Engineer: The target is a DUF952 domain-containing protein from Streptomyces.

Its sequence is: MLFHVVPLDDWLHAPDRPYAPRALAEEGFIPCTADEELALAVADAHFRDAVGPVMALMIDERRLDARVCWEPAPRIHGRVNRSAVAGMLEVRRDADGRAVEFALWS

The starting nanobody is: QVQLQESGGGLVQAGGSLRLSCAASGNPISFRAYGWYRQAPGKEREFVAGIFGGFTFYADSVKGRFTISRDNAKNTVYLQMNSLKPEDTAVYYCAAFDMIKLDQYWGQGTQVTVSS

Predicted complex (target, then binder):
């Protein structure tokens, strides 16, 4: 299971096409983590000022069309087919914008 | 399954206003996101506005002119469109997203035509 942190509005922009975050255009790959705790740390370090919900995409490598390279962290070298996304976790942020845990909606 | 029915489209002069409605069938759920999208002839479908929880999102081209809102009691999402321009002419689609199952549901669309 790979994890990728994304603002919710970015996910919603083109729901009928493969997901292509800004990082893919800017860096040539989608940075991921293989560890949920590392994904939370990424949310804390880089998404504290985000307006609106911040999500971690749960990406199943077995369903992913794009190539994954481990360098040493996992990197997706292409767009994410939406069928590869197994779920989402909302980043719960405190009053200061710090990422404190993941939550599932229920 | 969720079924969506748009209404409120039509012909309006530039500078005018329209209010689109999107009535959703099925059980209301708190983790449902909604969006408005539009497609002009010969163009790709583009994002207009979205709503999830207490948060709203807008494309830059409509910020300050369009307002998305939701009435949970009526299971209906609205798009208030003010200061309409000919460039806003398109078929407007409502979409609903189950953020747990990751299913997408789309309406059939409603035509908005803005004449100069």
């Amino acid at each position: 299971m790979l994890f990728h942190v994304v603002p919710l509005d970015d996910w919603l922009h083109a729901p009928d096409r493969p997901y292509a975050p800004r990082a893919l255009a800017e860096e040539g790959f989608i940075p991921c983590t293989a560890d949920e705790e590392l994904a939370l740390a990424v949310a804390d370090a880089h998404f504290r000022d985000a307006v609106g919900p911040v999500m971690a995409l749960m990406i199943d490598e077995r369903r992913l069309d794009a190539r994954v390279c481990w360098e040493p962290a996992p990197r997706i070298h292409g767009r994410v087919n939406r069928s590869a996304v197994a779920g989402m976790l909302e980043v719960r942020r405190d009053a200061d914008g710090r990422a404190v845990e993941f939550a599932l909606w229920s | 399954q969720v079924q969506l029915q748009e209404s409120g489209g039509g012909l309006v002069q530039a500078g005018g206003s329209l209010r689109l409605s999107c009535a959703a069938s099925g059980n209301p759920i708190s983790f449902r996101a909604y969006g408005w999208y539009r497609q002009a002839p010969g163009k790709e479908r583009e994002f207009v506005a979205g709503i999830f929880g207490g948060f709203t999102f807008y494309a830059d081209s409509v910020k300050g002119r369009f307002t998305i809102s939701r009435d949970n009691a009526k299971n209906t999402v609205y798009l208030q469109m003010n200061s309409l321009k000919p460039e806003d002419t398109a078929v407007y689609y409502c979409a609903a997203f189950d953020m747990i199952k990751l299913d997408q549901y789309w309406g059939q669309g409603t035509q908005v035509t803005v004449s100069s």

Analyst: Every structure and binding outcome here is a computed prediction, and nothing is measured.

Engineer: How does F57A/F97V/I100F fare?

Analyst: It is a far poorer predicted binder. In the starting design, binder F57 lies against target L8, D9, L12 and P53, F97 against target L12 and P15, and I100 against target W105 and S106. The candidate has no reliable modelled position. Removing two aromatic rings may leave gaps, but a bulkier residue 100 could also contribute. The starting design remains our template.

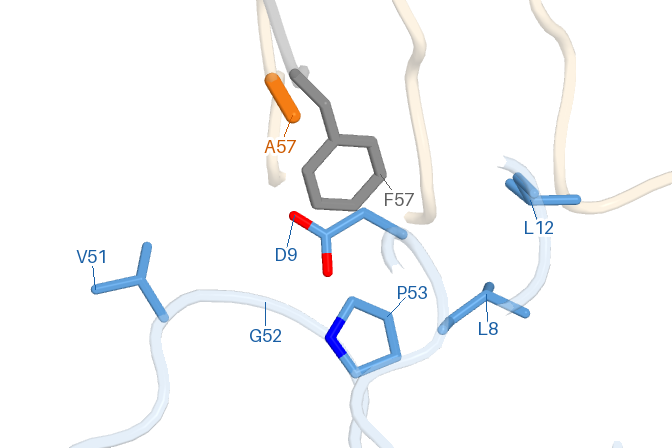
F57A beside target L8, D9, L12 and P53, with the old side chain gray, the new one orange and target residues blue. These views use one predicted model apiece and draw its polar contacts as dashes; the text goes by what most predictions agree on, which may be fewer bonds.

Engineer: What about F31L/F52S/F97L?

Analyst: This too is a much poorer predicted binder, and it cannot be placed with confidence. It gives up binder rings that meet target W105 and S106 (F31), L8, P53 and W105 (F52), and L12 and P15 (F97). Smaller side chains probably cover this largely nonpolar surface less well, though their effects cannot be separated.

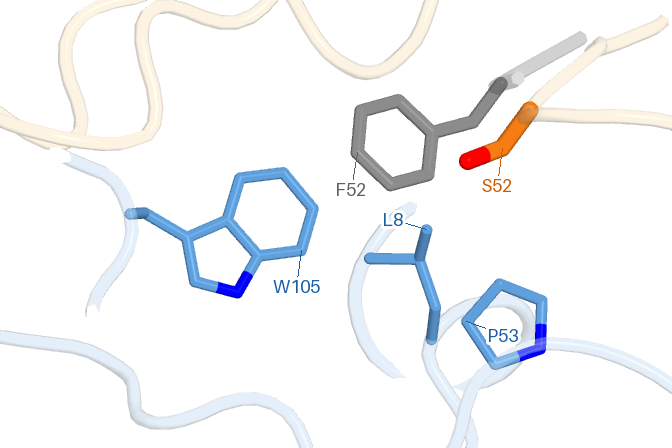
F52S with target L8, P53 and W105.

Engineer: And G53R, in CDR2?

Analyst: That gives a better predicted binder. The glycine has no consistent target contact, whereas arginine forms a salt bridge with target E90. Its long, positive side chain seems to add a charge pair where the binder had nothing to offer. G53R goes into the template.

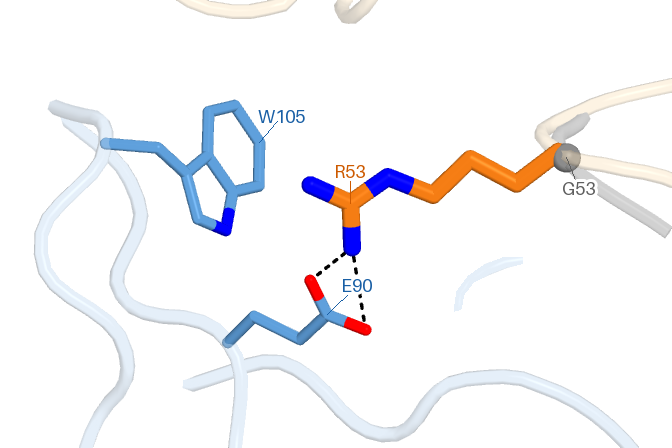
G53R near target E90 and W105.

Engineer: What does F31I do in CDR1?

Analyst: Predicted binding is about the same. Binder F31 touches target W105, while isoleucine finds no lasting partner, and binder F57 also loses target L8 and L12. The ring at 31 therefore looks dispensable, but the template keeps it.

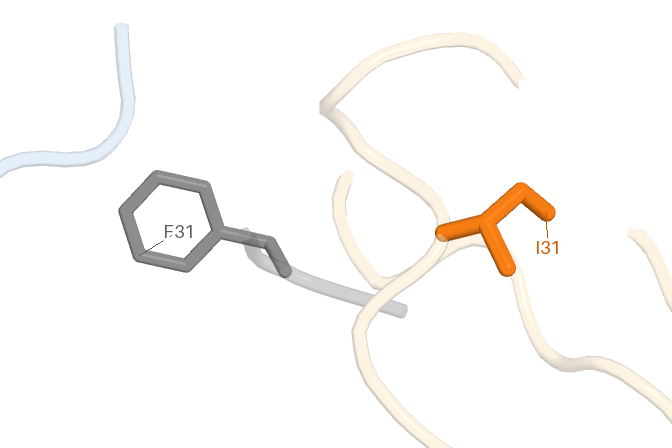
F31I, with the old binder overlaid on the new pose and no target residue close enough to draw.

Engineer: How about A33P/F57Y/L102V?

Analyst: It is a far better predicted binder. In CDR1, proline reaches target L8, where alanine had no steady contact. Binder Y57 keeps target D9 and L12 but gives up L8 and P53, and V102 covers target V85, G87 and M88 as leucine did. Elsewhere, binder R53 gains a hydrogen bond to the target's S106 backbone, F55 reaches target V51, and M99 reaches target L8. Proline may stiffen its loop while adding nonpolar contact, but no mutation can take sole credit. All three join G53R in the template.

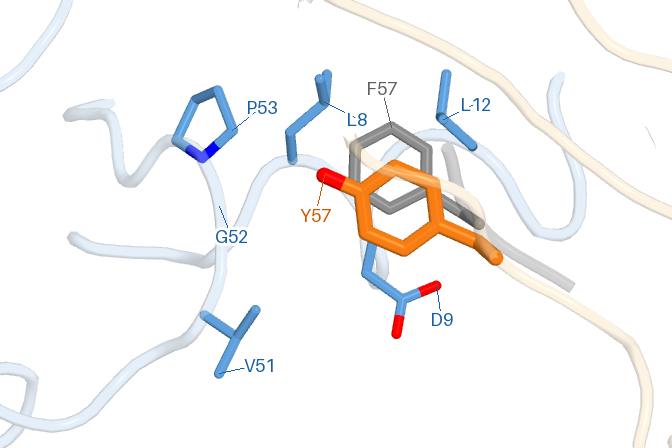
F57Y among target L8, D9, L12 and P53.

Engineer: What happens with F52Y/R53K/F97L?

Analyst: The result is a much poorer predicted binder. Binder Y52 keeps the old ring's contacts and adds hydrogen bonds to target E90 and W105. However, K53 holds the bridge to target E90 without the S106 bond, L97 moves from target L12 and P15 to M88, and binder Q104 loses target P15. The new hydrogen bonds apparently do not offset the rest.

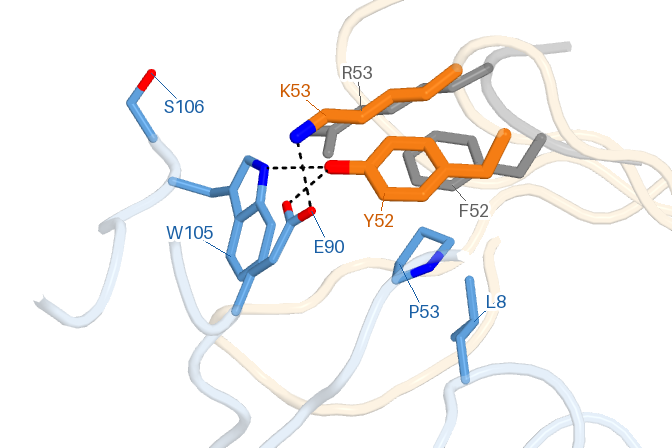
F52Y and R53K with target L8, P53, E90, W105 and S106.

Engineer: And M99F alone, in CDR3?

Analyst: A far poorer predicted binder. Phenylalanine meets the same target residues as methionine: L8, M55, M88 and W105. Around it, binder F97 gains target L8, W11 and M88, but binder F47 and Y57 lose target L12, and R53 loses its bond to target S106. A rigid ring may shift the binder where flexible methionine adapts to the surface.

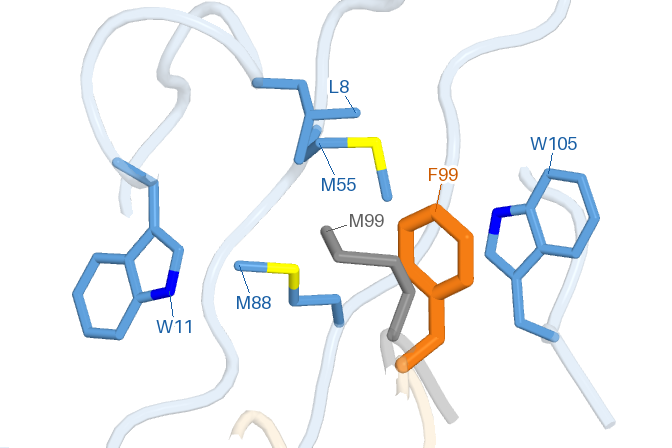
M99F amid target L8, W11, M55, M88 and W105.

Engineer: What does R53K do by itself?

Analyst: It makes a much poorer predicted binder. Lysine still pairs with target E90 but lacks the hydrogen bond to the S106 backbone. Binder F97's contact and Q104's bond with target P15 also go, although M99 gains a backbone bond to target M88. Charge alone seems insufficient, perhaps because arginine's branched tip can serve both partners at once.

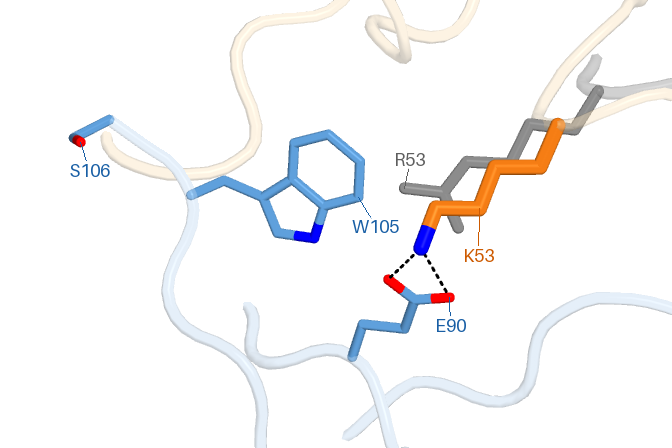
R53K beside target E90, W105 and S106.

Engineer: How does F97I/M99K/V102I compare?

Analyst: It is a far poorer predicted binder than the template. Binder I97 loses target P15 and only grazes W11, L12 and W105. K99 keeps target W105 but not L8, M55 or M88, and I102 leaves the target's V85, G87 and M88. A charge probably suits this nonpolar patch badly, though the changes in shape may matter too.

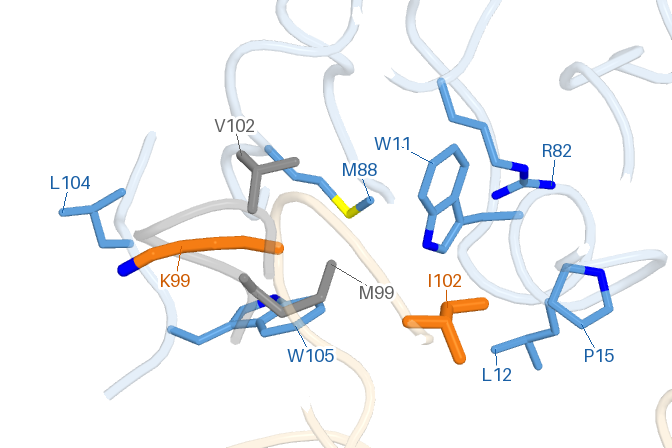
V102I and M99K near target W11, R82, M88 and W105, with the old binder overlaid on the new pose.

Engineer: And F97N/M99L/I100K?

Analyst: Again, a much poorer predicted binder. The small, polar N97 merely brushes target W11 and L12. Binder L99 keeps target M88 and W105 and adds a backbone bond to M88, but loses L8 and M55, while K100 trades target W105 for S106. The hydrogen bonds from binder R53 and Q104 to the target backbone disappear. Thinner nonpolar coverage by CDR3 is a plausible cause.

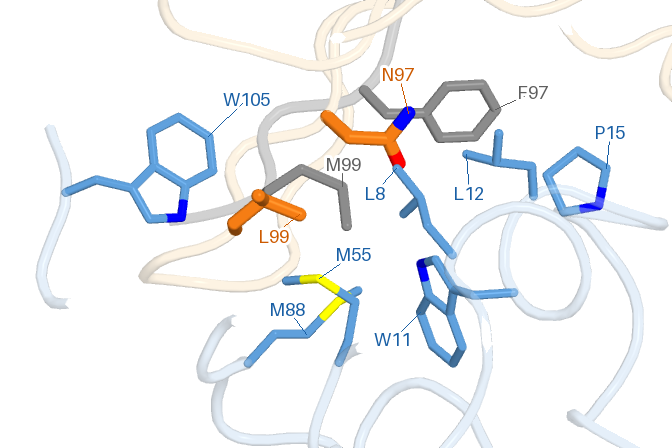
M99L and F97N with target L8, L12, P15, M55, M88 and W105.

Engineer: What about P33R/F55L/Y57F?

Analyst: That candidate is a far poorer predicted binder, with no dependable docking. In the template, P33 rests on target L8, F55 on target V51, G52 and P53, and Y57 on target D9 and L12. Earlier templates accommodate F57, so suspicion falls more on the large charged residue at 33 or the lost ring at 55.

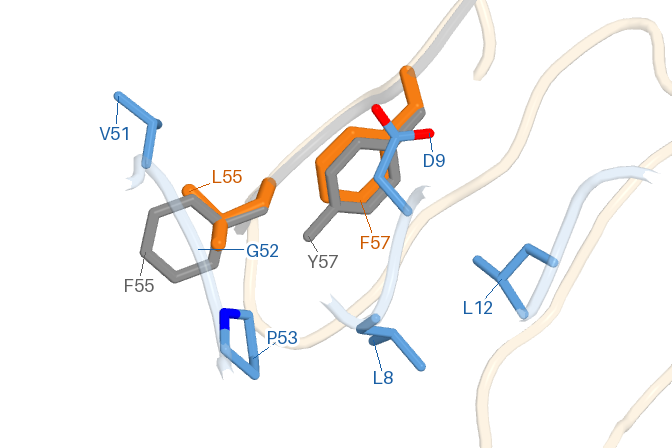
Y57F and F55L overlaid on the earlier design's pose, with target D9, L12, V51, G52 and P53.

Engineer: How does P33D/F55V/D98E turn out?

Analyst: It comes out a much poorer predicted binder, and its placement is too uncertain to read contacts. Aspartate would put a charge by target L8, and valine offers less surface to target V51, G52 and P53. Either could hurt. Binder D98 only skims target M88 in the template, but its mutation cannot be ruled out.

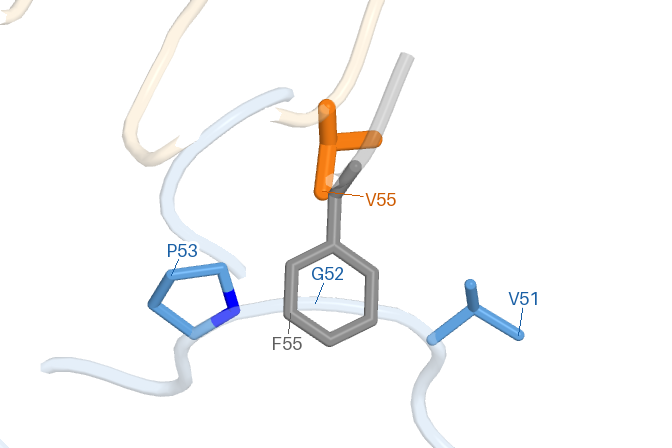
F55V with target V51, G52 and P53.

Engineer: And F55Q/M99Y/Q104W?

Analyst: Also a far poorer predicted binder, without a trustworthy pose. Binder position 55 loses its ring, and 99 receives a bulky one where methionine fits among nonpolar target residues. Tryptophan replaces binder Q104, which touches target P15 and hydrogen-bonds to its backbone. Any of these could upset the fit.

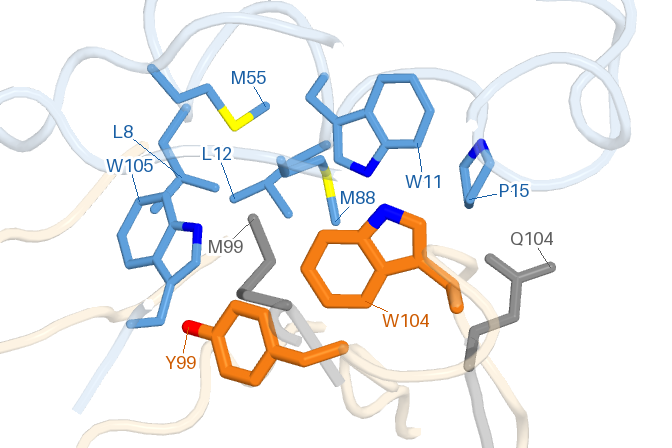
M99Y and Q104W overlaid on the earlier design's pose, with target L8, P15, M55, M88 and W105.

Engineer: What comes of P33A/Y57F/F97N?

Analyst: A much poorer predicted binder. Binder A33 loses target L8, N97 loses target P15, and both scarcely reach target L12. F57 regains target L8 and P53, but binder R53's bond to target S106 and F55's contact with target V51 vanish. Undoing part of the earlier gain and removing the ring at 97 may both contribute.

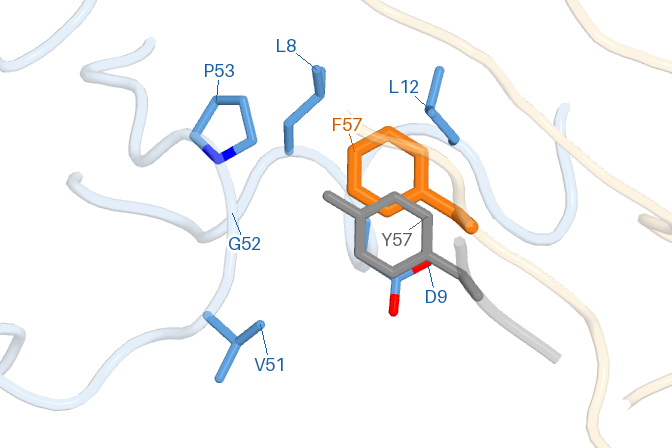
Y57F near target L8, D9, L12 and P53.

Engineer: What about R53Y?

Analyst: This single mutation yields a far poorer predicted binder that cannot be confidently positioned. Tyrosine has no positive charge to pair with target E90. Since the starting design docks with glycine here, the lost bridge is probably only part of the reason, and the ring itself may fit badly.

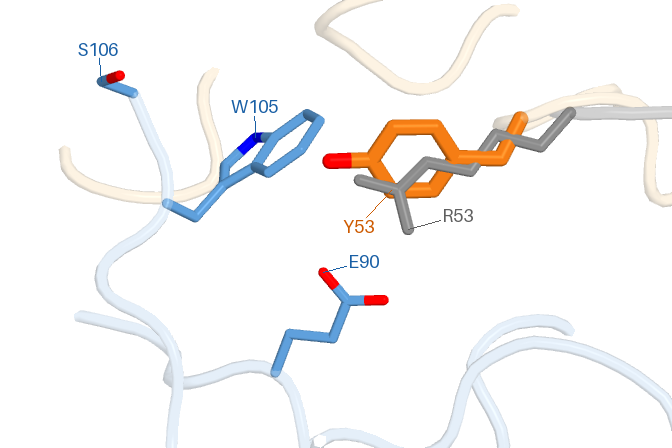
R53Y with target E90, W105 and S106.

Engineer: How does F52W/Y57R/I100V do?

Analyst: It is a poorer predicted binder. Binder W52 adds target D9 and L12 to the old ring's contacts, and R57 forms a salt bridge with target D9 but leaves L12. V100 hardly reaches target W105. Binder P33 slides from target L8 to L12, while F47 loses target L12 and F55 loses target V51. The new contacts seem to come at the expense of the existing fit.

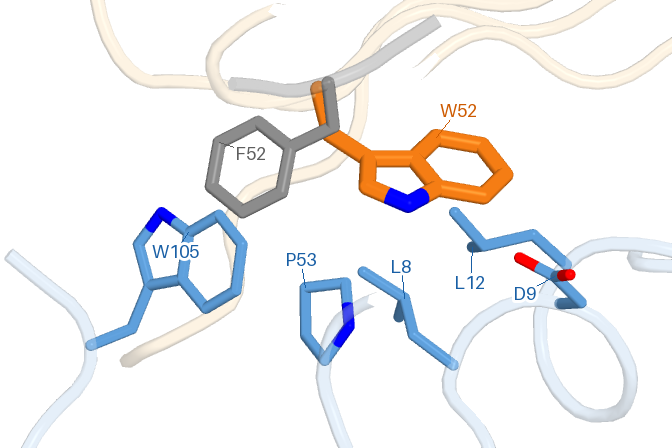
F52W among target L8, D9, L12, P53 and W105.

Engineer: And F52W on its own?

Analyst: That is a poorer predicted binder as well. Tryptophan keeps target L8 and P53 but loses W105, and binder F47 and Y57 both come away from target L12. The larger ring probably disturbs its neighbours, and the template retains F52.

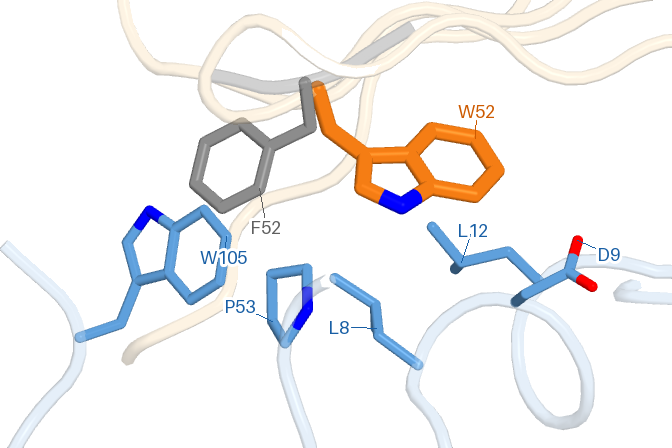
F52W beside target L8, D9, L12, P53 and W105.

Engineer: Which design is best overall?

Analyst: The template carrying A33P/G53R/F57Y/L102V. It is a far better predicted binder than the start, with a confidently modelled interface.

Its sequence is: QVQLQESGGGLVQAGGSLRLSCAASGNPISFRPYGWYRQAPGKEREFVAGIFRGFTYYADSVKGRFTISRDNAKNTVYLQMNSLKPEDTAVYYCAAFDMIKVDQYWGQGTQVTVSS

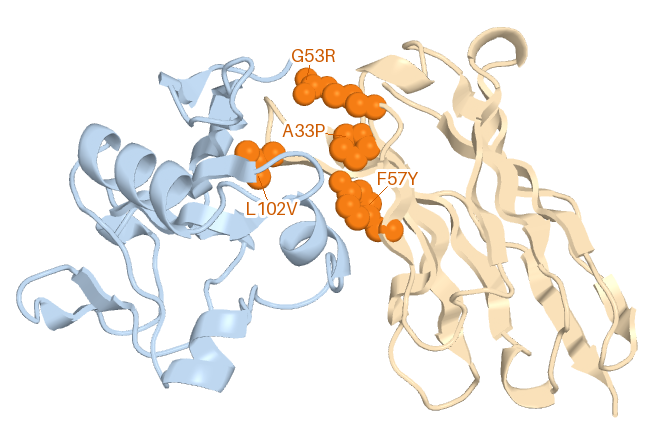
The whole final complex, with the target pale blue, the binder pale orange and side chains that differ from the start as orange spheres.

Engineer: What does this target want from a binder?

Analyst: The predictions favor closely fitted nonpolar contact supported by specific polar links. Single mutations give the clearest evidence. They favor arginine at binder position 53 for target E90 and the S106 backbone, flexible methionine at 99 for target L8, M55, M88 and W105, and phenylalanine over tryptophan at 52.

Binder P33, Y57 and V102 are favored as a group. Combined mutations also suggest keeping rings at binder 55, against target V51 to P53, and at 97, against target L12 and P15. Binder Q104 bonds to the target's P15 backbone, and I100 meets target W105. The binder's framework contributes Y37, F47 and W106 around target L12 to P15, plus salt bridges from E44 and R45 to target R17 and D16, though no candidate varies these.

The predictions argue against lysine or tyrosine at binder 53 and a ring at 99, and less directly against charges at 33 or 99 and shrinking the interface aromatics, apart from F31. Added contacts are not favored for their own sake when the existing fit is lost.